The target is a polymerase nucleotidyl transferase domain-containing protein, or possibly one domain of it: MEKNDDLKVQSLAQKIKEKFNPQKVILFGSHANGAPAKGSDIDLLIIMNTNLKPYKQASLIRMFLDDIFGVNYPIDIIVRTPESIEKRLKEGDFFIKNILEEGVPL

The starting design is a 92-residue minibinder: MKNVKNLSEEEQIEEFKKVFNKVQSELEKFMVKVLEKLDKQGIDPEDKEEELLEIFGKELIKLMKKKIDLDDEILEKQVKKRVKKMWNNMTK

Predicted starting complex, target first:
């Protein structure tokens, strides 16, 4: 992760934590695994309690970040509840397993 | 509208990414509205994945063409890629 990208990612995570109080924010994908192409997406898994559909909660978080940082950040946001994470791991969800094992907690 | 068809494929893909970042939230809002309507109707959106990917792809093409003029084959490939990723993030 380039030094400037690391500072940007930490700033995004800090604002998410302050506003939404998630259980975890996990960076995954190329930025977590060490060799991102320039301009590649920042991929975040946000584990939090919510009564909203995951896609709606993710949209609200993106809108919040857009208001603070502008629309120039290539960021992808996935929201899952702790219960959904547990269920998916029991069902053998390889995507979630890999994020939890190889992702970088922010 | 910026015309970039004279650039290399690699350069056109970079221009696509810049414009996509600017319209991603608008596309996401459209996708959320569609998914919420299906939810109210009791329809599982994964049962309509192919149809929805086509609808979302057409919407992204519309949003992109307001800002940039790319080679059609490059545009379609990048749109399909981005819409599929957004779909997986939203429904998976």
């Amino acid at each position: 992760m380039e030094k400037n990208d690391d500072l940007k990612v930490q700033s995004l995570a800090q604002k998410i934590k302050e506003k939404f109080n998630p259980q975890k924010v996990i960076l995954f994908g190329s930025h977590a695994n060490g060799a991102p192409a320039k301009g590649s997406d920042i991929d975040l898994l946000i584990i939090m309690n919510t009564n909203l559909k995951p896609y709606k909660q993710a949209s609200l978080i993106r809108m919040f970040l857009d208001d603070i940082f502008g629309v120039n950040y290539p960021i992808d946001i996935i929201v899952r509840t702790p219960e959904s994470i547990e269920k998916r791991l029991k069902e053998g969800d390889f995507f979630i397993k890999n994020i939890l094992e190889e992702g970088v907690p922010l | 509208m910026k015309n970039v068809k004279n650039l290399s494929e690699e350069e056109q893909i970079e221009e696509f990414k810049k414009v996509f970042n600017k319209v991603q939230s608008e596309l996401e809002k459209f996708m959320v509205k569609v998914l919420e309507k299906l939810d109210k109707q009791g329809i599982d959106p994964e049962d309509k994945e192919e149809e929805l990917l086509e609808i979302f792809g057409k919407e992204l093409i519309k949003l992109m063409k307001k800002k940039i003029d790319l080679d059609d084959e490059i545009l379609e490939k990048q749109v399909k890629k981005r819409v599929k990723k957004m779909w997986n993030n939203m429904t998976k």

The binder's first helix lies along the target's helical stretch from Y55 to D66 and reaches the loop around P74. Its third helix faces the target's acidic D41, D43 and D76, as well as I78 and Y55. All structures and outcomes here are computed predictions, not lab measurements. Each design is compared with the parent sequence, the best one so far.

## Design 1: M90->L

In the M90->L variant, the binder's predicted hold on the target is far weaker. M90, in the third helix, rests against target Y55, but with leucine the binder cannot be placed reliably. A shorter, branched side chain may be unable to fit the ring as flexible methionine does. M90 stays.

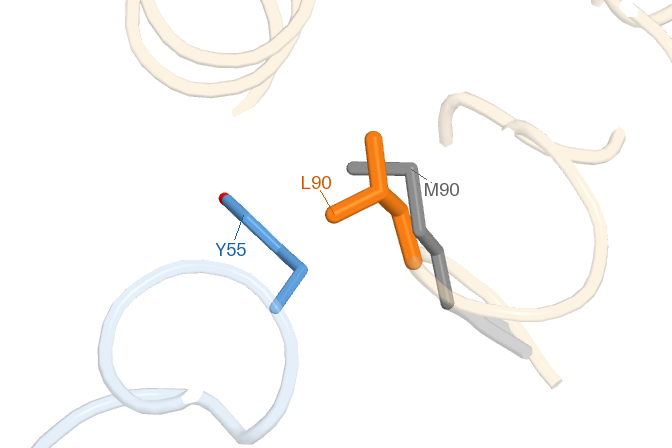
M90->L beside target Y55, with the old side chain gray, the new one orange and the target's residues blue. Dashes in these pictures mark polar contacts in a single prediction; a bond that most other predictions lack is treated as absent in the text.

## Design 2: R82->Y

What R82->Y produces is much weaker predicted binding. In the third helix, R82 forms a salt bridge with target D41, which uncharged tyrosine cannot do. That loss is a plausible cause, though the variant has no dependable placement to inspect. Arginine is kept.

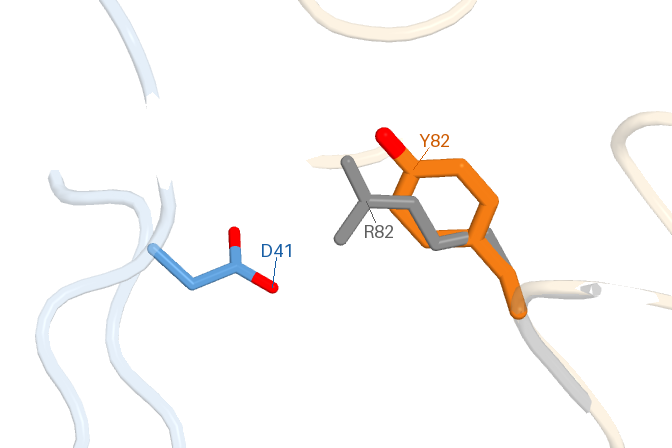
R82->Y near target D41, with the variant laid onto the parent's pose.

## Design 3: N21->V

The expected effect of N21->V is that binding gets stronger. From the first helix, asparagine touches target P74, whereas valine lies against N72, Y73 and P74, suggesting that a compact nonpolar group suits this loop better. Hydrogen bonds also appear between binder Q24 and the backbone of target I75, and, through backbone, between binder N89 and target R80. This becomes the parent sequence.

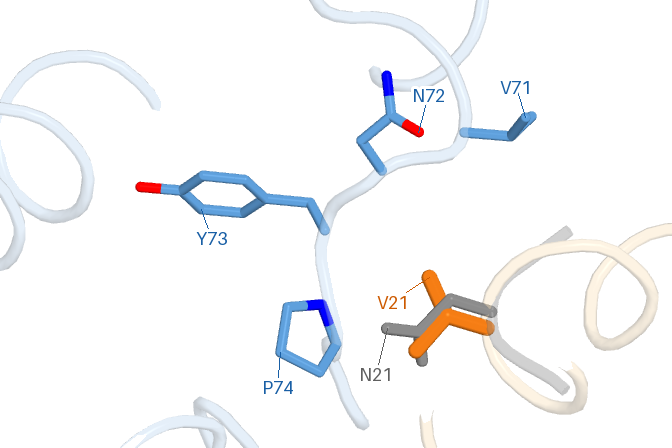
N21->V beside target V71, N72, Y73 and P74.

## Design 4: K85->R

With K85->R, the binder's modelled grip is essentially unchanged. Either positive side chain reaches from the third helix to form salt bridges with target D41, D43 and D76. Arginine adds packing against D41, but binder Q24 and R82 lose their polar links to target D76, and binder N89 its bond to target R80, perhaps cancelling any gain. Lysine stays.

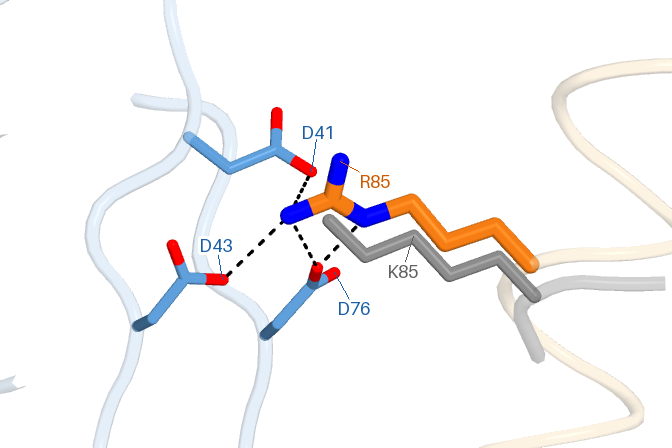
K85->R among target D41, D43 and D76.

## Design 5: K92->Q

K92->Q produces about the same computed binding. The binder's last residue has a backbone hydrogen bond with target R88, and with glutamine it bonds to target R80 too. Contacts made through backbone may depend little on the side chain. The replacement is not carried forward.

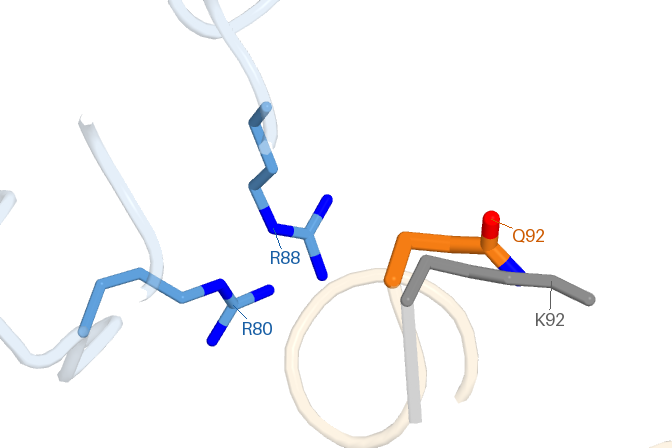
K92->Q beside target R80 and R88.

## Design 6: V21->G

The predicted effect of V21->G is that binding gets much stronger. Glycine has no side chain and only grazes the target loop where valine was nestled. Its neighbours make contact instead: binder F20 with target P74, binder K22 with target N72, and binder S25 with target R62.

Removing the side chain may let the first helix settle more snugly. That apparently outweighs losing the links from binder Q24 and R82 to target D76, and from binder N89 to target R80. This is the new parent sequence.

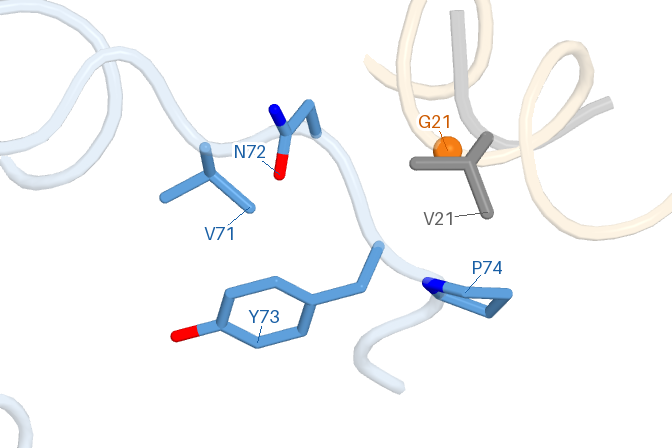
V21->G facing target V71, N72, Y73 and P74.

## Design 7: E28->I

In the E28->I variant, the predicted hold is about the same. E28, in the first helix, leans on target S59 and R62 and forms a salt bridge with the latter. Isoleucine keeps the packing without the charge, while nearby binder residues trade some packing for hydrogen bonds. The salt bridge looks dispensable, but E28 stays.

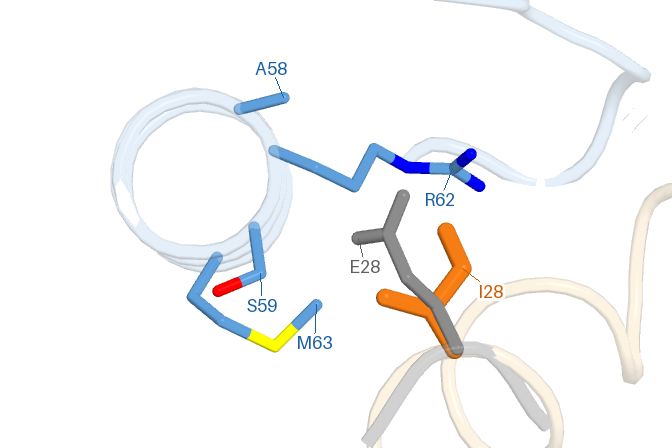
E28->I beside target S59 and R62.

## Design 8: E28->W

What E28->W produces is far weaker modelled binding. Tryptophan gives up the salt bridge but still meets target S59 and R62, and adds A58 and I77. New hydrogen bonds appear nearby too, so the contacts alone do not explain the drop. Since isoleucine is tolerated, bulk is a likelier cause than lost charge. The parent sequence stands.

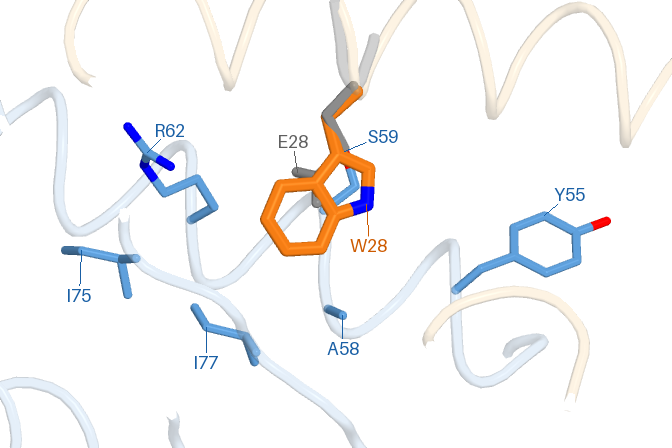
E28->W among target A58, S59, R62 and I77.

## Design 9: E14->L

The expected effect of E14->L is that binding gets neither stronger nor weaker. E14, in the first helix, hardly reaches target K38, while leucine sits against it. Binder Q24 regains its hydrogen bond to target D76, and binder K22 leaves target N72. These exchanges seem to offer no net benefit, and E14 remains.

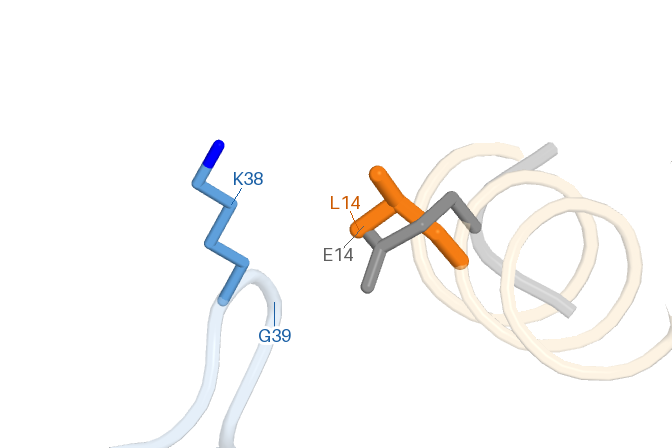
E14->L near target K38 and G39.

## Design 10: V32->I

With V32->I, the binder's computed grip is weaker. Both side chains press on target Y55 from the first helix, but the variant loses the contact between binder K22 and target N72. That contact also disappears harmlessly with E14->L, so the trouble may instead be isoleucine's extra carbon in an already snug spot. Valine is kept.

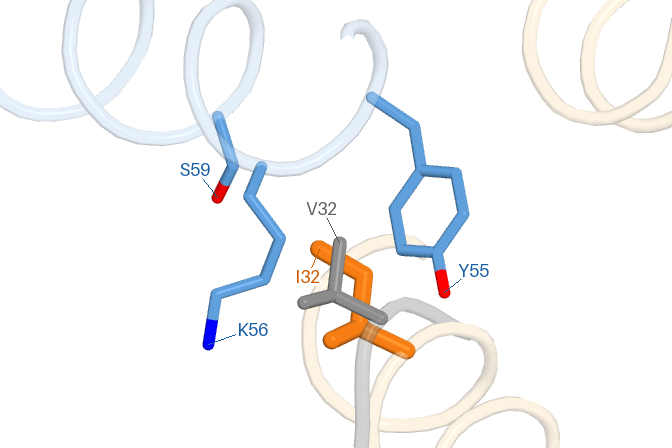
V32->I beside target Y55, K56 and S59.

## Design 11: G21->I

G21->I produces weaker predicted binding. Isoleucine restores direct packing against target N72, Y73 and P74, and binder Q24 bonds to target D76 again. However, binder F20, K22 and S25 lose the contacts that came with glycine. This supports the idea that a side chain here props the helix away from the target. Glycine stays.

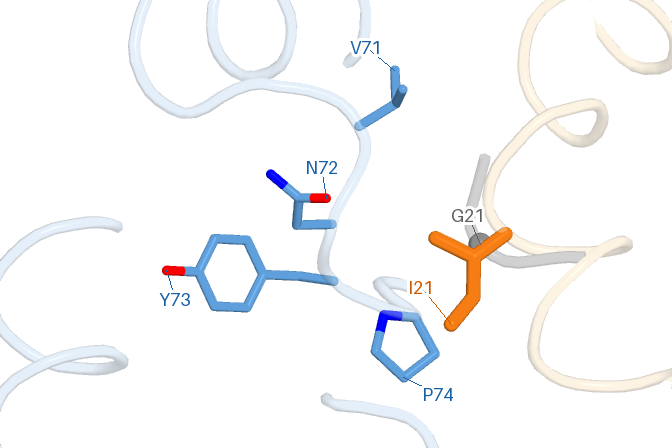
G21->I facing target V71, N72, Y73 and P74.

## Design 12: Q24->M

The predicted effect of Q24->M is that binding gets weaker. From the first helix, glutamine hydrogen-bonds to target R62 and the backbone of I75. Methionine lies against target R62, P74 and D76 but lacks the amide for those bonds, and binder K22 and S25 lose packing too. This spot seems to favor a polar partner, and Q24 is retained.

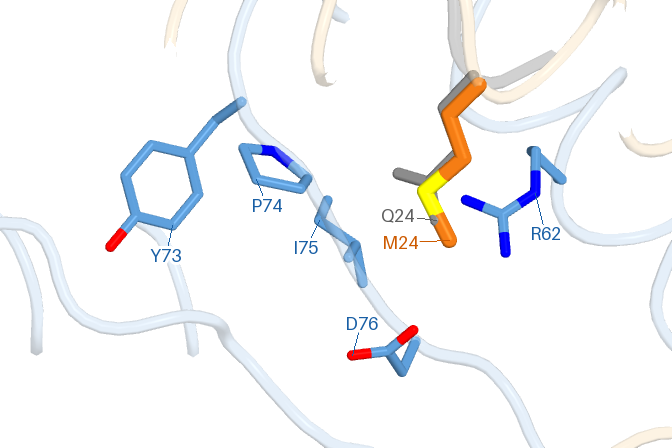
Q24->M among target R62, P74, I75 and D76.

## Design 13: K17->H

In the K17->H variant, the modelled hold is essentially unchanged. K17, in the first helix, only brushes target K38, G39 and P74. Histidine hydrogen-bonds to the backbone of target G39 and rests on G39, S40 and P74. Why these added contacts bring no gain is unclear. Lysine stays.

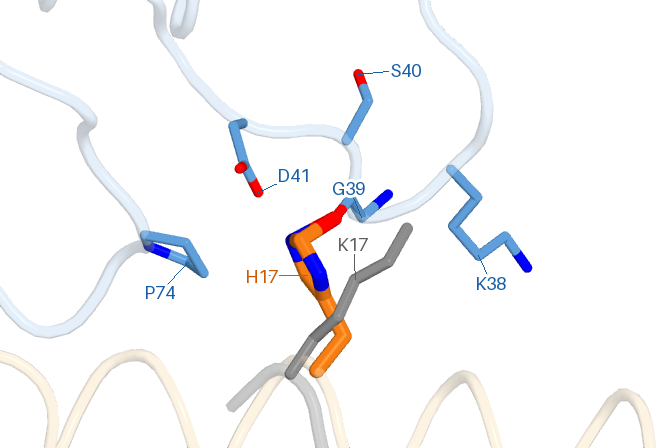
K17->H near target G39, S40 and P74.

## Design 14: D39->W

What D39->W produces is much weaker computed binding. D39, in the first helix, forms a salt bridge with target K53, and with tryptophan no trustworthy bound arrangement emerges. Lost charge, added bulk or both could be responsible. Aspartate is kept.

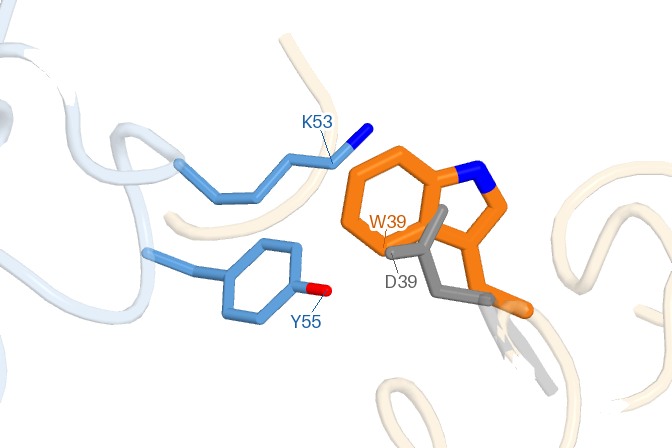
D39->W near target K53 and Y55, with the variant laid onto the parent's pose.

## Design 15: E28->Q

E28->Q is expected to leave binding about where it was. Glutamine has nearly glutamate's shape and keeps the packing against target S59 and R62 without the salt bridge, while binder Q24 gains a hydrogen bond to target D76. Again, size seems to matter more than charge here. The parent sequence is unchanged.

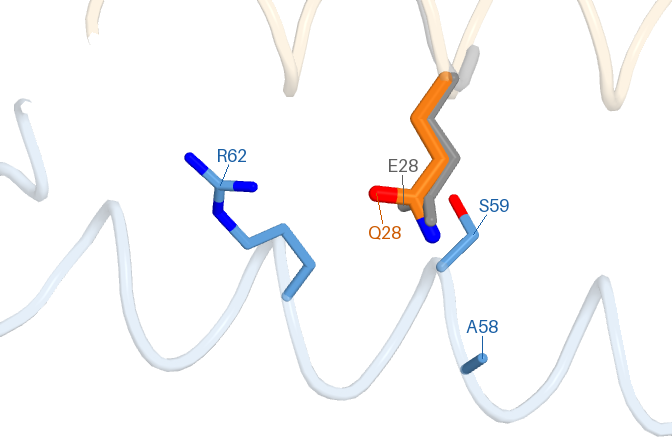
E28->Q beside target A58, S59 and R62.

## Design 16: K17->S

With K17->S, the binder's predicted hold is much the same. Like lysine, the smaller serine only skims target G39 and P74. Binder E14 gains packing against target K38, while binder K22 and S25 lose theirs against target N72 and R62. Position 17 appears to contribute little, and K17 remains.

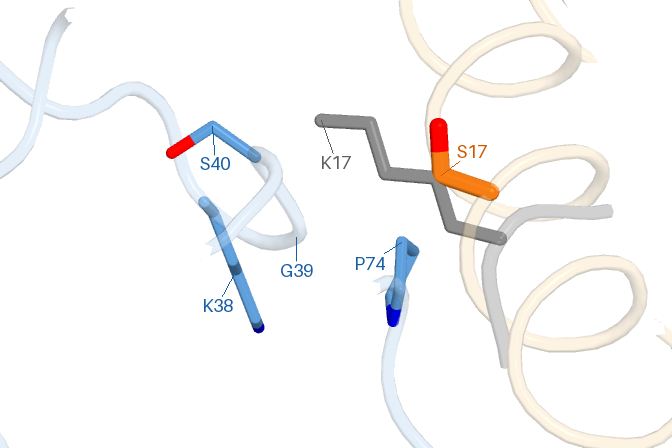
K17->S near target K38, G39, S40 and P74.

## What the target wants

Design 6 is the best overall, with far stronger predicted binding than the start. Its only net replacement is N21->G, reached by way of valine: MKNVKNLSEEEQIEEFKKVFGKVQSELEKFMVKVLEKLDKQGIDPEDKEEELLEIFGKELIKLMKKKIDLDDEILEKQVKKRVKKMWNNMTK

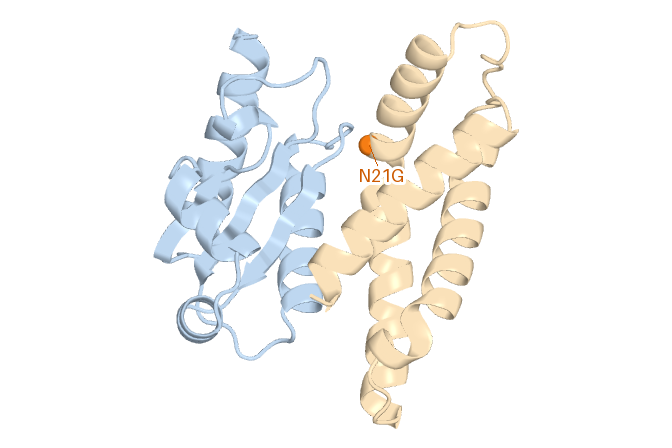
The final complex, with the target pale blue, the binder pale orange and the N21->G position marked by orange spheres.

The predictions favor a first helix that fits closely against the target's V71 to P74 loop. Glycine does best at binder position 21, probably because it lets F20, K22 and S25 reach the target. Binder position 24 favors glutamine's hydrogen bonds over methionine's packing. Position 28 accepts a medium-sized side chain, acidic or neutral, but not tryptophan.

Around target Y55, the predictions favor valine at binder position 32 and methionine at 90, where even similar hydrophobic replacements fare worse. They also favor complementary charges: binder D39 opposite target K53, binder R82 opposite target D41, and lysine or arginine at binder position 85 facing the acidic patch. Aromatic replacements at 39 and 82 are best avoided.

Binder positions 14, 17 and 92 tolerate the replacements tried, but extra contacts there bring no predicted gain. On this target, making room for the helix appears to count for more than adding contacts at the edges.